Substitutions in a minibinder against Gamasina phospholipase A2

The target is phospholipase A2 from Gamasina.

Target sequence: MRQVYLLSLLVFLAVVAAQSEGRQGSWYIFPGTKWCGKGNRAKNYDDLGEADDTDRCCRAHDKAPGGIKSGQTVHNITNKFKYTIKTCAADEEFRQCLKNVDSRISRMVGTVFFNVLKAKCYAHGQPQACEKKSWSGCERYYTLQNFPEGWHLYESPHF

Starting minibinder sequence: MSMMQMMLMQLKMLTKMLKAEKDEEMKEQLKEQIKKLLAKIIKAYVSRLRGGGEAEDIDEEDIMEQYAAPGLDDEDNLLDFGDDDFDFGDDQ

Modelled complex:
Amino acid sequence: MRQVYLLSLLVFLAVVAAQSEGRQGSWYIFPGTKWCGKGNRAKNYDDLGEADDTDRCCRAHDKAPGGIKSGQTVHNITNKFKYTIKTCAADEEFRQCLKNVDSRISRMVGTVFFNVLKAKCYAHGQPQACEKKSWSGCERYYTLQNFPEGWHLYESPHF
Amino acid sequence: MSMMQMMLMQLKMLTKMLKAEKDEEMKEQLKEQIKKLLAKIIKAYVSRLRGGGEAEDIDEEDIMEQYAAPGLDDEDNLLDFGDDDFDFGDDQ
């Protein structure tokens, strides 16, 4: 009977919920990885998840120099997001690393970071404005060539 | 218990049900439920990373299309993802 299965499911969910209330942040990390997501759950630098190739990409991205942490202001850019804003060079290296791995997990990580989250990156360059908007935000950017170079936020290419 | 934790537990249960199911029609129904749930999980995750309250611009159907187009015949991706989720939840 479907009611019997539903009741068993509800009891199971209650038990798992009670067990997980004391945990922090682990559900922000992609399955099979220790470095892909908000923060990390690695015990040390050499600790990698089962998807070690993808996890190396995420580790390298986490360790890349630079970055504007949540709530921090650097180069007159205040990060209002809950993730660290990395340099555009670091995000591009990350994108290529995930494309080169080309596994199930690497494609999911790349899609979520670049296509769904549309993570911002920062670089020194001329500012951009949105040329074409859609329901999901800006589809195409153009460079404001009459403006001087400076530190700005950009959106990386889709994965 | 958070909404995210509830959805992750539901994903774990649906993945186990899918692996045990032998009826191909029921397997397809479970796969569809898993895809919908995964889209909700991804939307919630992204909303939190954007600082909350930004979820209105994220359409769950578009997330499903990104997984559905390559993943309608890609059940191995969906199944393996669910298993990995359950394995790291105990001790990570």
């Amino acid at each position: 009977m479907r009611q019997v299965y539903l009741l068993s499911l509800l009891v199971f969910l209650a038990v798992v919920a009670a067990q997980s209330e004391g945990r922090q942040g682990s559900w922000y990390i992609f399955p099979g990885t220790k470095w892909c997501g908000k923060g990390n759950r690695a015990k040390n630098y050499d600790d990698l998840g089962e998807a070690d190739d993808t996890d190396r990409c995420c580790r390298a991205h986490d360790k890349a120099p630079g970055g504007i942490k949540s709530g921090q202001t650097v180069h007159n850019i205040t990060n209002k997001f809950k993730y660290t804003i990395k340099t555009c060079a670091a995000d591009e290296e990350f994108r290529q690393c995930l494309k080169n791995v080309d596994s199930r997990i690497s494609r999911m990580v790349g899609t979520v970071f670049f296509n769904v989250l549309k993570a911002k990156c920062y670089a020194h360059g001329q500012p951009q404005a949105c040329e074409k908007k859609s329901w999901s935000g800006c589809e195409r950017y153009y460079t404001l060539q009459n403006f001087p170079e400076g530190w700005h936020l950009y959106e990386s290419p889709h994965f | 218990m958070s909404m995210m934790q509830m959805m992750l537990m539901q994903l774990k249960m649906l993945t186990k049900m899918l692996k045990a199911e032998k009826d191909e029609e029921m397997k397809e129904q479970l796969k569809e439920q898993i895809k919908k749930l995964l889209a909700k999980i991804i939307k919630a995750y992204v909303s939190r990373l954007r600082g909350g309250g930004e979820a209105e611009d994220i359409d769950e159907e578009d997330i499903m299309e990104q997984y559905a187009a390559p993943g309608l015949d890609d059940e191995d991706n969906l199944l393996d993802f669910g298993d990995d989720d359950f394995d790291f939840g105990d001790d990570q």

Every structure and every effect on binding described here comes from a computational prediction, and none was measured.

1. The substitutions were Leu49Val and Asp85Gly, and the predicted hold on the target was looser than that of the baseline, the starting design. Leu49, in helix 2, had packed against the target's Lys38, Tyr83 and Leu117 and made a backbone hydrogen bond with Lys82. Asp85, in helix 5, had rested on target Pro31. The variant could not be placed reliably. Valine's shorter reach or glycine's flexibility may have been responsible.

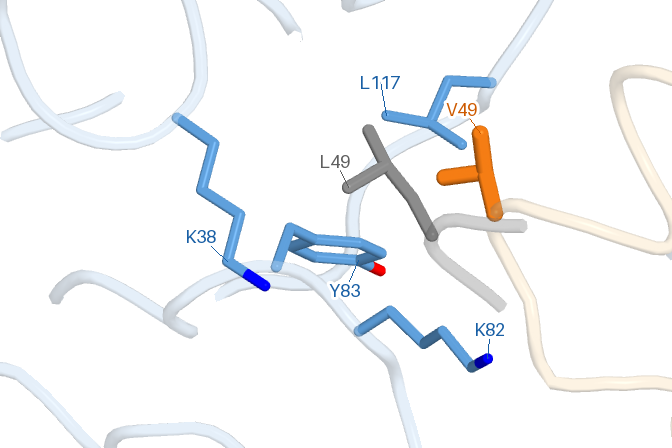
Leu49Val beside target Lys38, Lys82, Tyr83 and Leu117, with the old side chain gray, the new one orange and target residues blue. In every panel, a dashed line is a polar contact in that particular model; a bond that most other predictions lack is treated as absent in the text.

2. For Leu49Lys with Asp84Ile, the computed result was a loss of binding relative to the baseline. No dependable pose emerged. Asp84 had made no consistent contact, so suspicion fell on Lys49, which would bring a positive charge toward the target's hydrophobic Leu117 and its own Lys38 and Lys82.

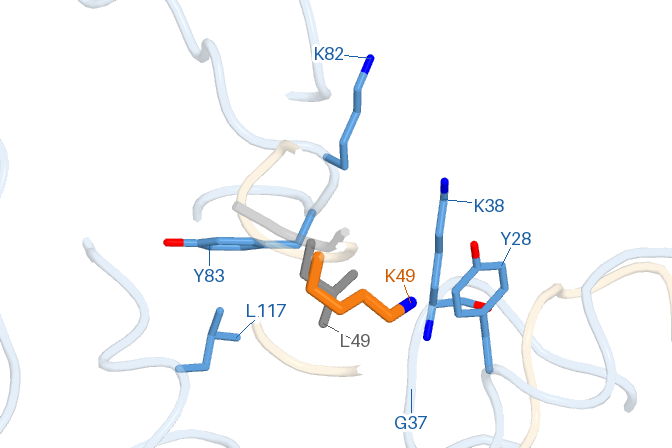
Leu49Lys laid onto the earlier pose, near target Lys38, Lys82, Tyr83 and Leu117.

3. Ile42Met with Gly89Gln was predicted to make the binder stick less tightly. Ile42, in helix 2, had packed against target Val112 and Val116, while Gly89, in helix 5, had no regular partner. Flexible methionine may have fitted the valines less well than compact isoleucine, but the variant's placement was too uncertain to tell.

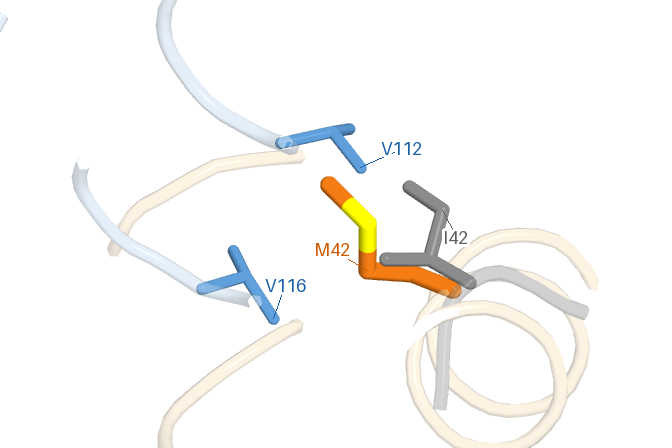
Ile42Met laid onto the earlier pose, near target Val112 and Val116.

4. According to the prediction, the Arg50Tyr and Asp59Leu variant bound worse than the baseline. Arg50, in helix 2, had hydrogen-bonded to the backbone of target Val116 and Leu117 and leaned on Leu117. Asp59, in a loop, had lain against target Trp135. A rigid ring may have been awkward at position 50, although, without a credible pose, neither substitution could be singled out.

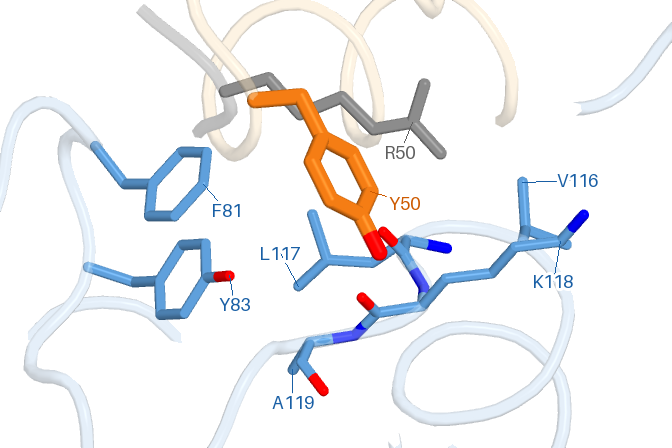
Arg50Tyr laid onto the earlier pose, near target Val116, Leu117 and Lys118.

5. Next came Leu49Met and Gly89Asp, and the modelled hold was tighter. Met49 kept the backbone hydrogen bond to target Lys82 and packed against Lys38, Lys82 and Tyr83, giving up Leu117. The binder shifted, and its Arg48 gained a hydrogen bond to target Tyr28. Asp89 found no stable partner, so methionine's pliable, unbranched side chain seemed the likelier contributor. Both substitutions entered the baseline.

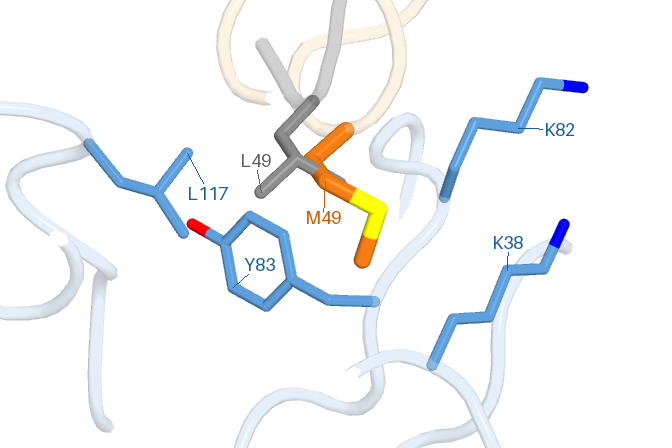
Leu49Met among target Lys38, Lys82, Tyr83 and Leu117.

6. With Leu79Tyr and Gly82Asp, computed binding was roughly level with the baseline. Leu79, in helix 4, had packed on target Met108, a contact that tyrosine did not maintain. The new loop residue Asp82 sat near the like charge of target Glu50. The pose moved and binder Asp87 met target Gly25, perhaps offsetting these drawbacks. Neither substitution was kept.

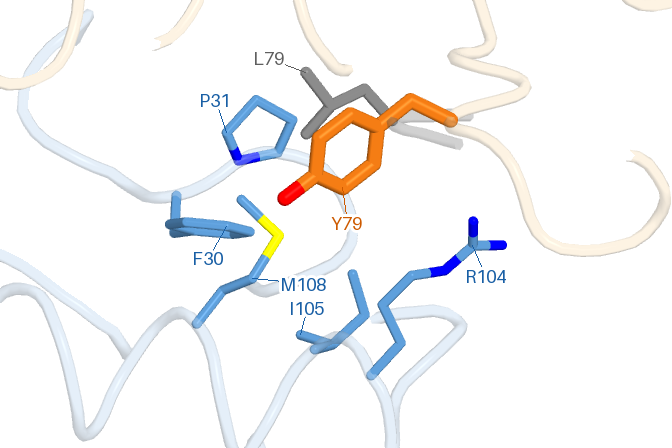
Leu79Tyr near target Pro31, Arg104 and Met108.

7. Asp76Asn with Leu78Ser, both in helix 4, left the binder sticking less tightly in the prediction. Leu78 had packed against target Arg104, whereas Asp76 had no lasting contact. The variant had no well-defined position. Serine would offer less surface to the arginine's aliphatic stem, and asparagine removed a negative charge from the same helix, so either could have mattered.

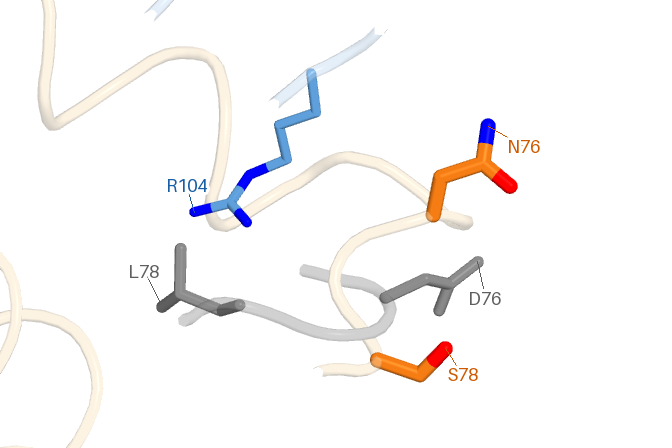
Leu78Ser and Asp76Asn laid onto the earlier pose, near target Arg104.

8. The Arg50Asn and Asp90Lys variant was predicted to bind worse than the baseline. Asparagine may have been too short to reach target Leu117, which Arg50 had both packed against and hydrogen-bonded to, along with Val116. Asp90 had no settled contact, but lysine reversed a charge in the binder's acidic tail. No trustworthy pose was available to separate these explanations.

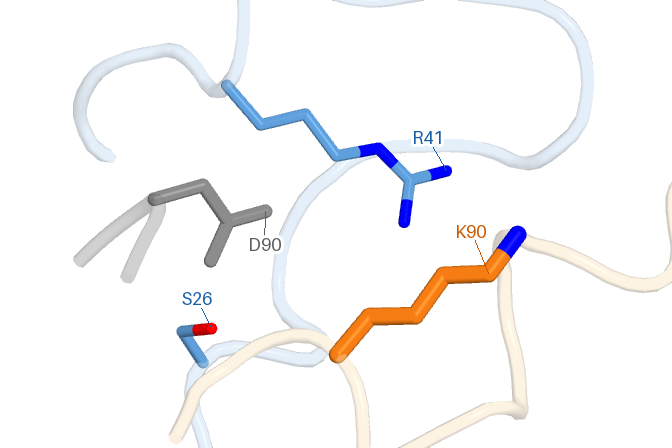
Asp90Lys laid onto the earlier pose, near target Ser26 and Arg41.

9. The substitutions Arg48Trp and Ile58Met gave a far looser predicted hold. Arg48, in helix 2, had both packed against and hydrogen-bonded to target Tyr28, and the loop residue Ile58 had packed on target Val116. The complex could no longer be modelled with confidence. A bulky indole probably could not mimic arginine's long, polar-tipped chain, though methionine may also have disturbed the valine contact.

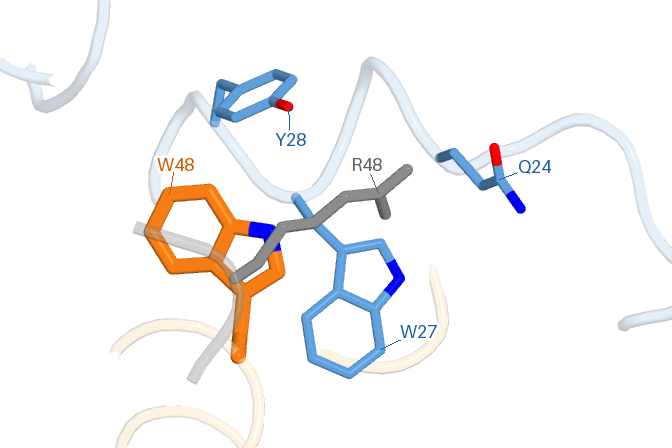
Arg48Trp near target Gln24, Trp27 and Tyr28.

10. For Pro70Asn with Asn77Asp, the computed result was a gain over the baseline. Pro70, in helix 3, had no regular partner, but Asn70 hydrogen-bonded to target Thr111 and made a backbone hydrogen bond with Arg107. Asp77, in helix 4, retained a backbone hydrogen bond with target Arg104 and now packed against it, a sensible place for an acid. As the pose shifted, binder Gln66 hydrogen-bonded to target Asn115 and binder Leu72 reached target Met108. Both substitutions were carried forward.

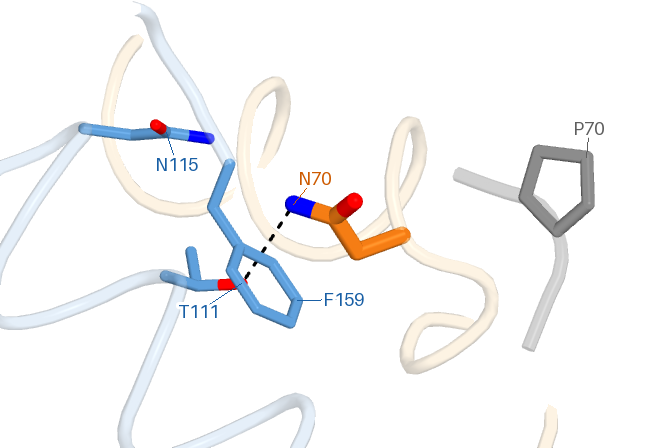
Pro70Asn near target Thr111 and Asn115, with the old binder laid onto the new pose.

11. Val46Leu with Gly51Trp was predicted to make the binder stick much less tightly. Val46, in helix 2, had nestled against target Val116 and Leu117, and the loop residue Gly51 had only grazed target Lys80 and Lys82. No convincing pose remained. Both substitutions added bulk, which suggested crowding, and tryptophan would also restrict a backbone that glycine left free to turn.

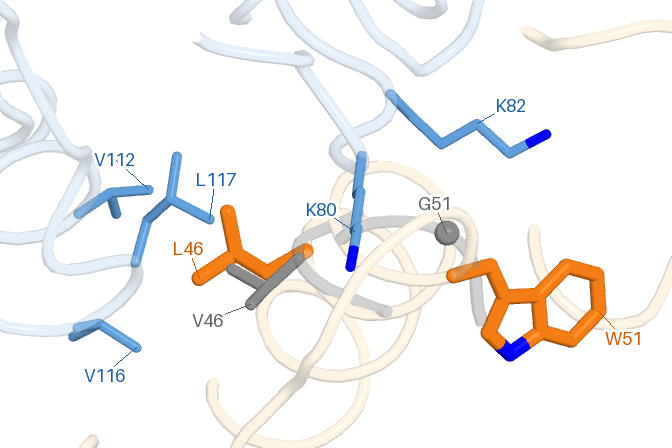
Val46Leu and Gly51Trp near target Lys80, Lys82, Val116 and Leu117.

12. According to the prediction, the Tyr67Leu and Phe81Tyr variant bound better than the baseline. In helix 3, Tyr67 had lain on target Thr111, whereas Leu67, in a shifted pose, packed on target Met108. Tyr81, in helix 4, preserved phenylalanine's contact with that same methionine. Bringing an aliphatic side chain alongside the ring plausibly covered this hydrophobic spot better. The pair joined the baseline.

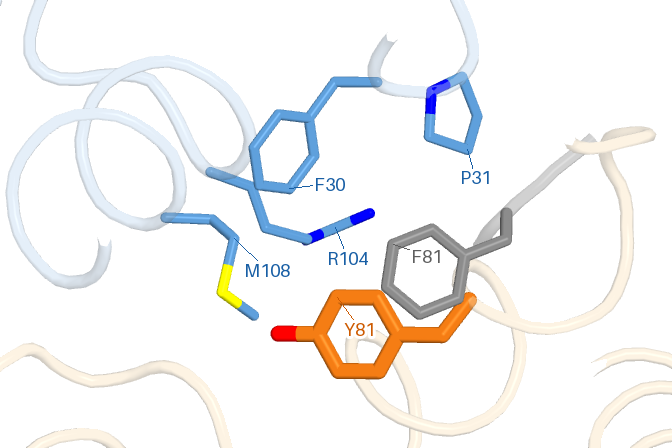
Phe81Tyr near target Pro31, Arg104 and Met108.

13. After Gln33Glu and Phe88Tyr, the modelled hold was neither appreciably tighter nor looser. Position 33, in helix 2, had no consistent contact with either side chain. In helix 5, Phe88 had brushed target Ser26, and Tyr88 brushed Trp27 instead as the pose moved. Both sites appeared peripheral, and the baseline stood.

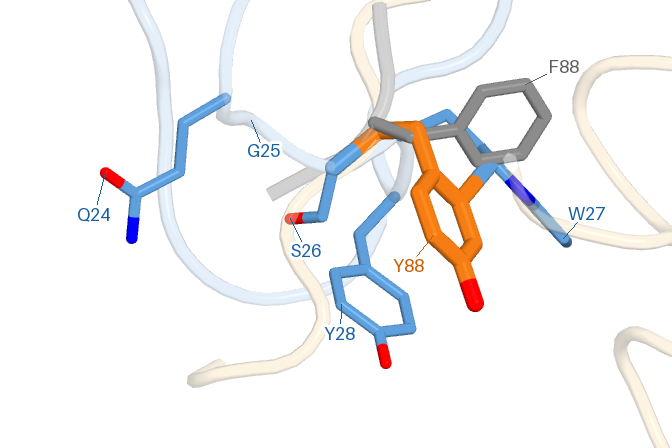
Phe88Tyr near target Ser26, Trp27 and Tyr28.

14. With Arg50Gln and Asp80Ser, computed binding improved on the baseline. Gln50 still packed on target Leu117 but lacked arginine's hydrogen bonds to the target backbone, so those were evidently dispensable here. Glutamine may have supplied reach and flexibility that asparagine and tyrosine had not. In helix 4, Ser80 replaced a salt bridge to target Arg104 with a hydrogen bond and packing. The pose shifted, and these contacts did not clearly explain the gain. Both substitutions were retained.

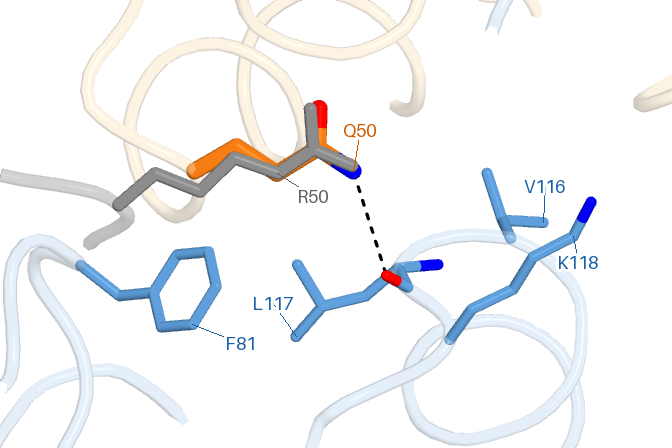
Arg50Gln near target Val116, Leu117 and Lys118.

15. Tyr81Leu with Asp89Glu was predicted to leave the binder sticking about as before. Leu81 only skimmed target Met108, on which tyrosine had packed, and binder Gly71 lost a backbone hydrogen bond with target Arg107. Meanwhile the longer Glu89 formed a salt bridge with target Arg41, which aspartate had scarcely reached. These effects may have cancelled, and the pair was not adopted.

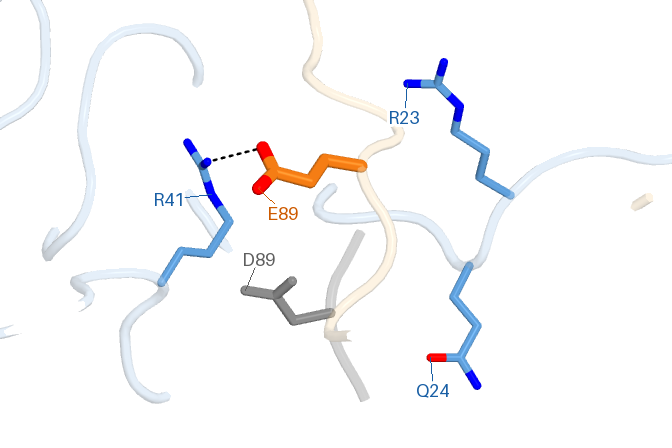
Asp89Glu near target Arg23, Gln24 and Arg41, with the old binder laid onto the new pose.

16. The Asp57Gly and Asp84Leu variant was predicted to bind much like the baseline. Loop position 57 went from no steady partner to a glancing contact with target Trp135 and Ser136. Leu84, in helix 5, packed on target Pro31 as aspartate had, and binder Asp89 came to rest on target Tyr28. Extra hydrophobicity beside the proline brought no evident benefit, and the baseline was unchanged.

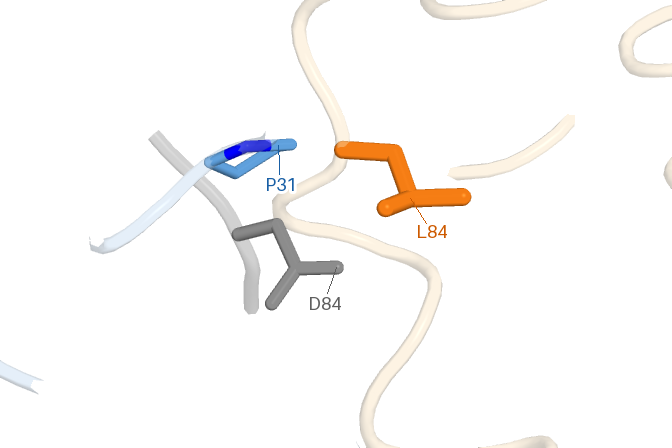
Asp84Leu beside target Pro31, with the old binder laid onto the new pose.

17. The substitutions were Gly52Asp and Leu79Ala, and the predicted hold was tighter. Gly52, in the loop after helix 2, had no stable contact, but in the adjusted pose Asp52 made a backbone-to-backbone hydrogen bond with target Lys80. Aspartate may have helped by ordering the loop beside this basic stretch. Position 79 no longer had a regular partner, as either leucine or alanine. Both substitutions passed into the baseline.

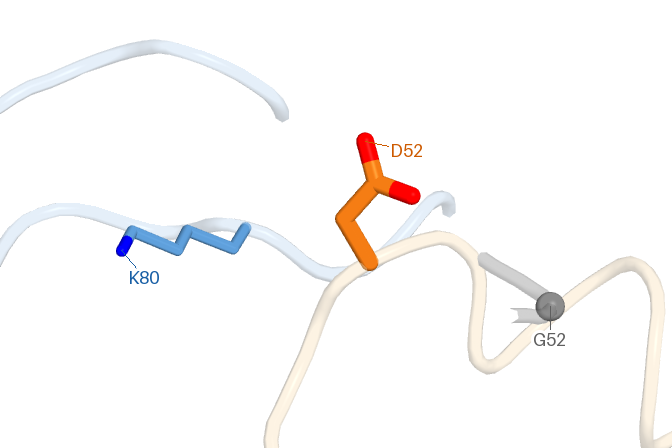
Gly52Asp beside target Lys80, with the old binder laid onto the new pose.

18. For Met49Ile with Asp62Arg, the computed result was a loss against the baseline. In a shifted pose, Ile49 kept the backbone bond to target Lys82 and the packing on Leu117, but lost Trp27 and Tyr83, which methionine by now reached. In helix 3, Arg62 gave up aspartate's packing on target Trp135 and hydrogen-bonded to Ser136, but lay near the like charge of Lys118. Reduced packing and repulsion could both have contributed.

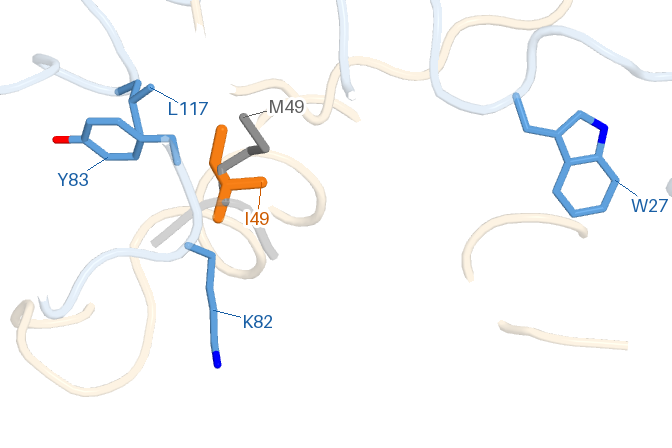
Met49Ile among target Trp27, Lys82, Tyr83 and Leu117.

The best design was variant 17, which carried Leu49Met, Arg50Gln, Gly52Asp, Tyr67Leu, Pro70Asn, Asn77Asp, Leu79Ala, Asp80Ser, Phe81Tyr and Gly89Asp. It was predicted to bind far better than the starting design, with a confidently modelled interface.

Final sequence: MSMMQMMLMQLKMLTKMLKAEKDEEMKEQLKEQIKKLLAKIIKAYVSRMQGDGEAEDIDEEDIMEQLAANGLDDEDDLASYGDDDFDFDDDQ

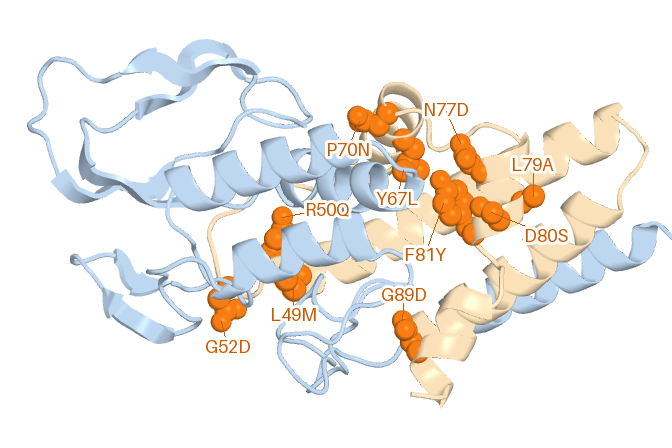
The final complex, with the target pale blue, the binder pale orange and side chains that differ from the start as orange spheres.

Because substitutions came in pairs, preferences at single positions remained inferences. The predictions favored hydrophobic packing on target Val112, Val116 and Leu117, supplied by binder Ile42, Tyr45, Val46 and Ile63, and on target Met108, supplied by Leu67, Leu72 and Tyr81. At binder position 49 they favored long, unbranched, uncharged methionine, reaching target Trp27, Tyr83 and Leu117, with Arg48 also on Trp27 and glutamine at position 50.

Around this core they favored backbone pairing of binder residues 49, 52 and 53 with target Lys82 and Lys80, and amides at positions 66 and 70 for target Asn115 and Thr111. Target Arg104 was well served by binder Asp77, which ended in a salt bridge, and by small, polar Ser80, while Asp59 and Asp62 lay on target Trp135.

The predictions disfavored variants with added bulk at binder positions 46 and 51, tryptophan at 48, valine, isoleucine or lysine at 49, tyrosine or asparagine at 50, methionine at 42 or 58, serine at 78, or new positive charge near the target's lysines.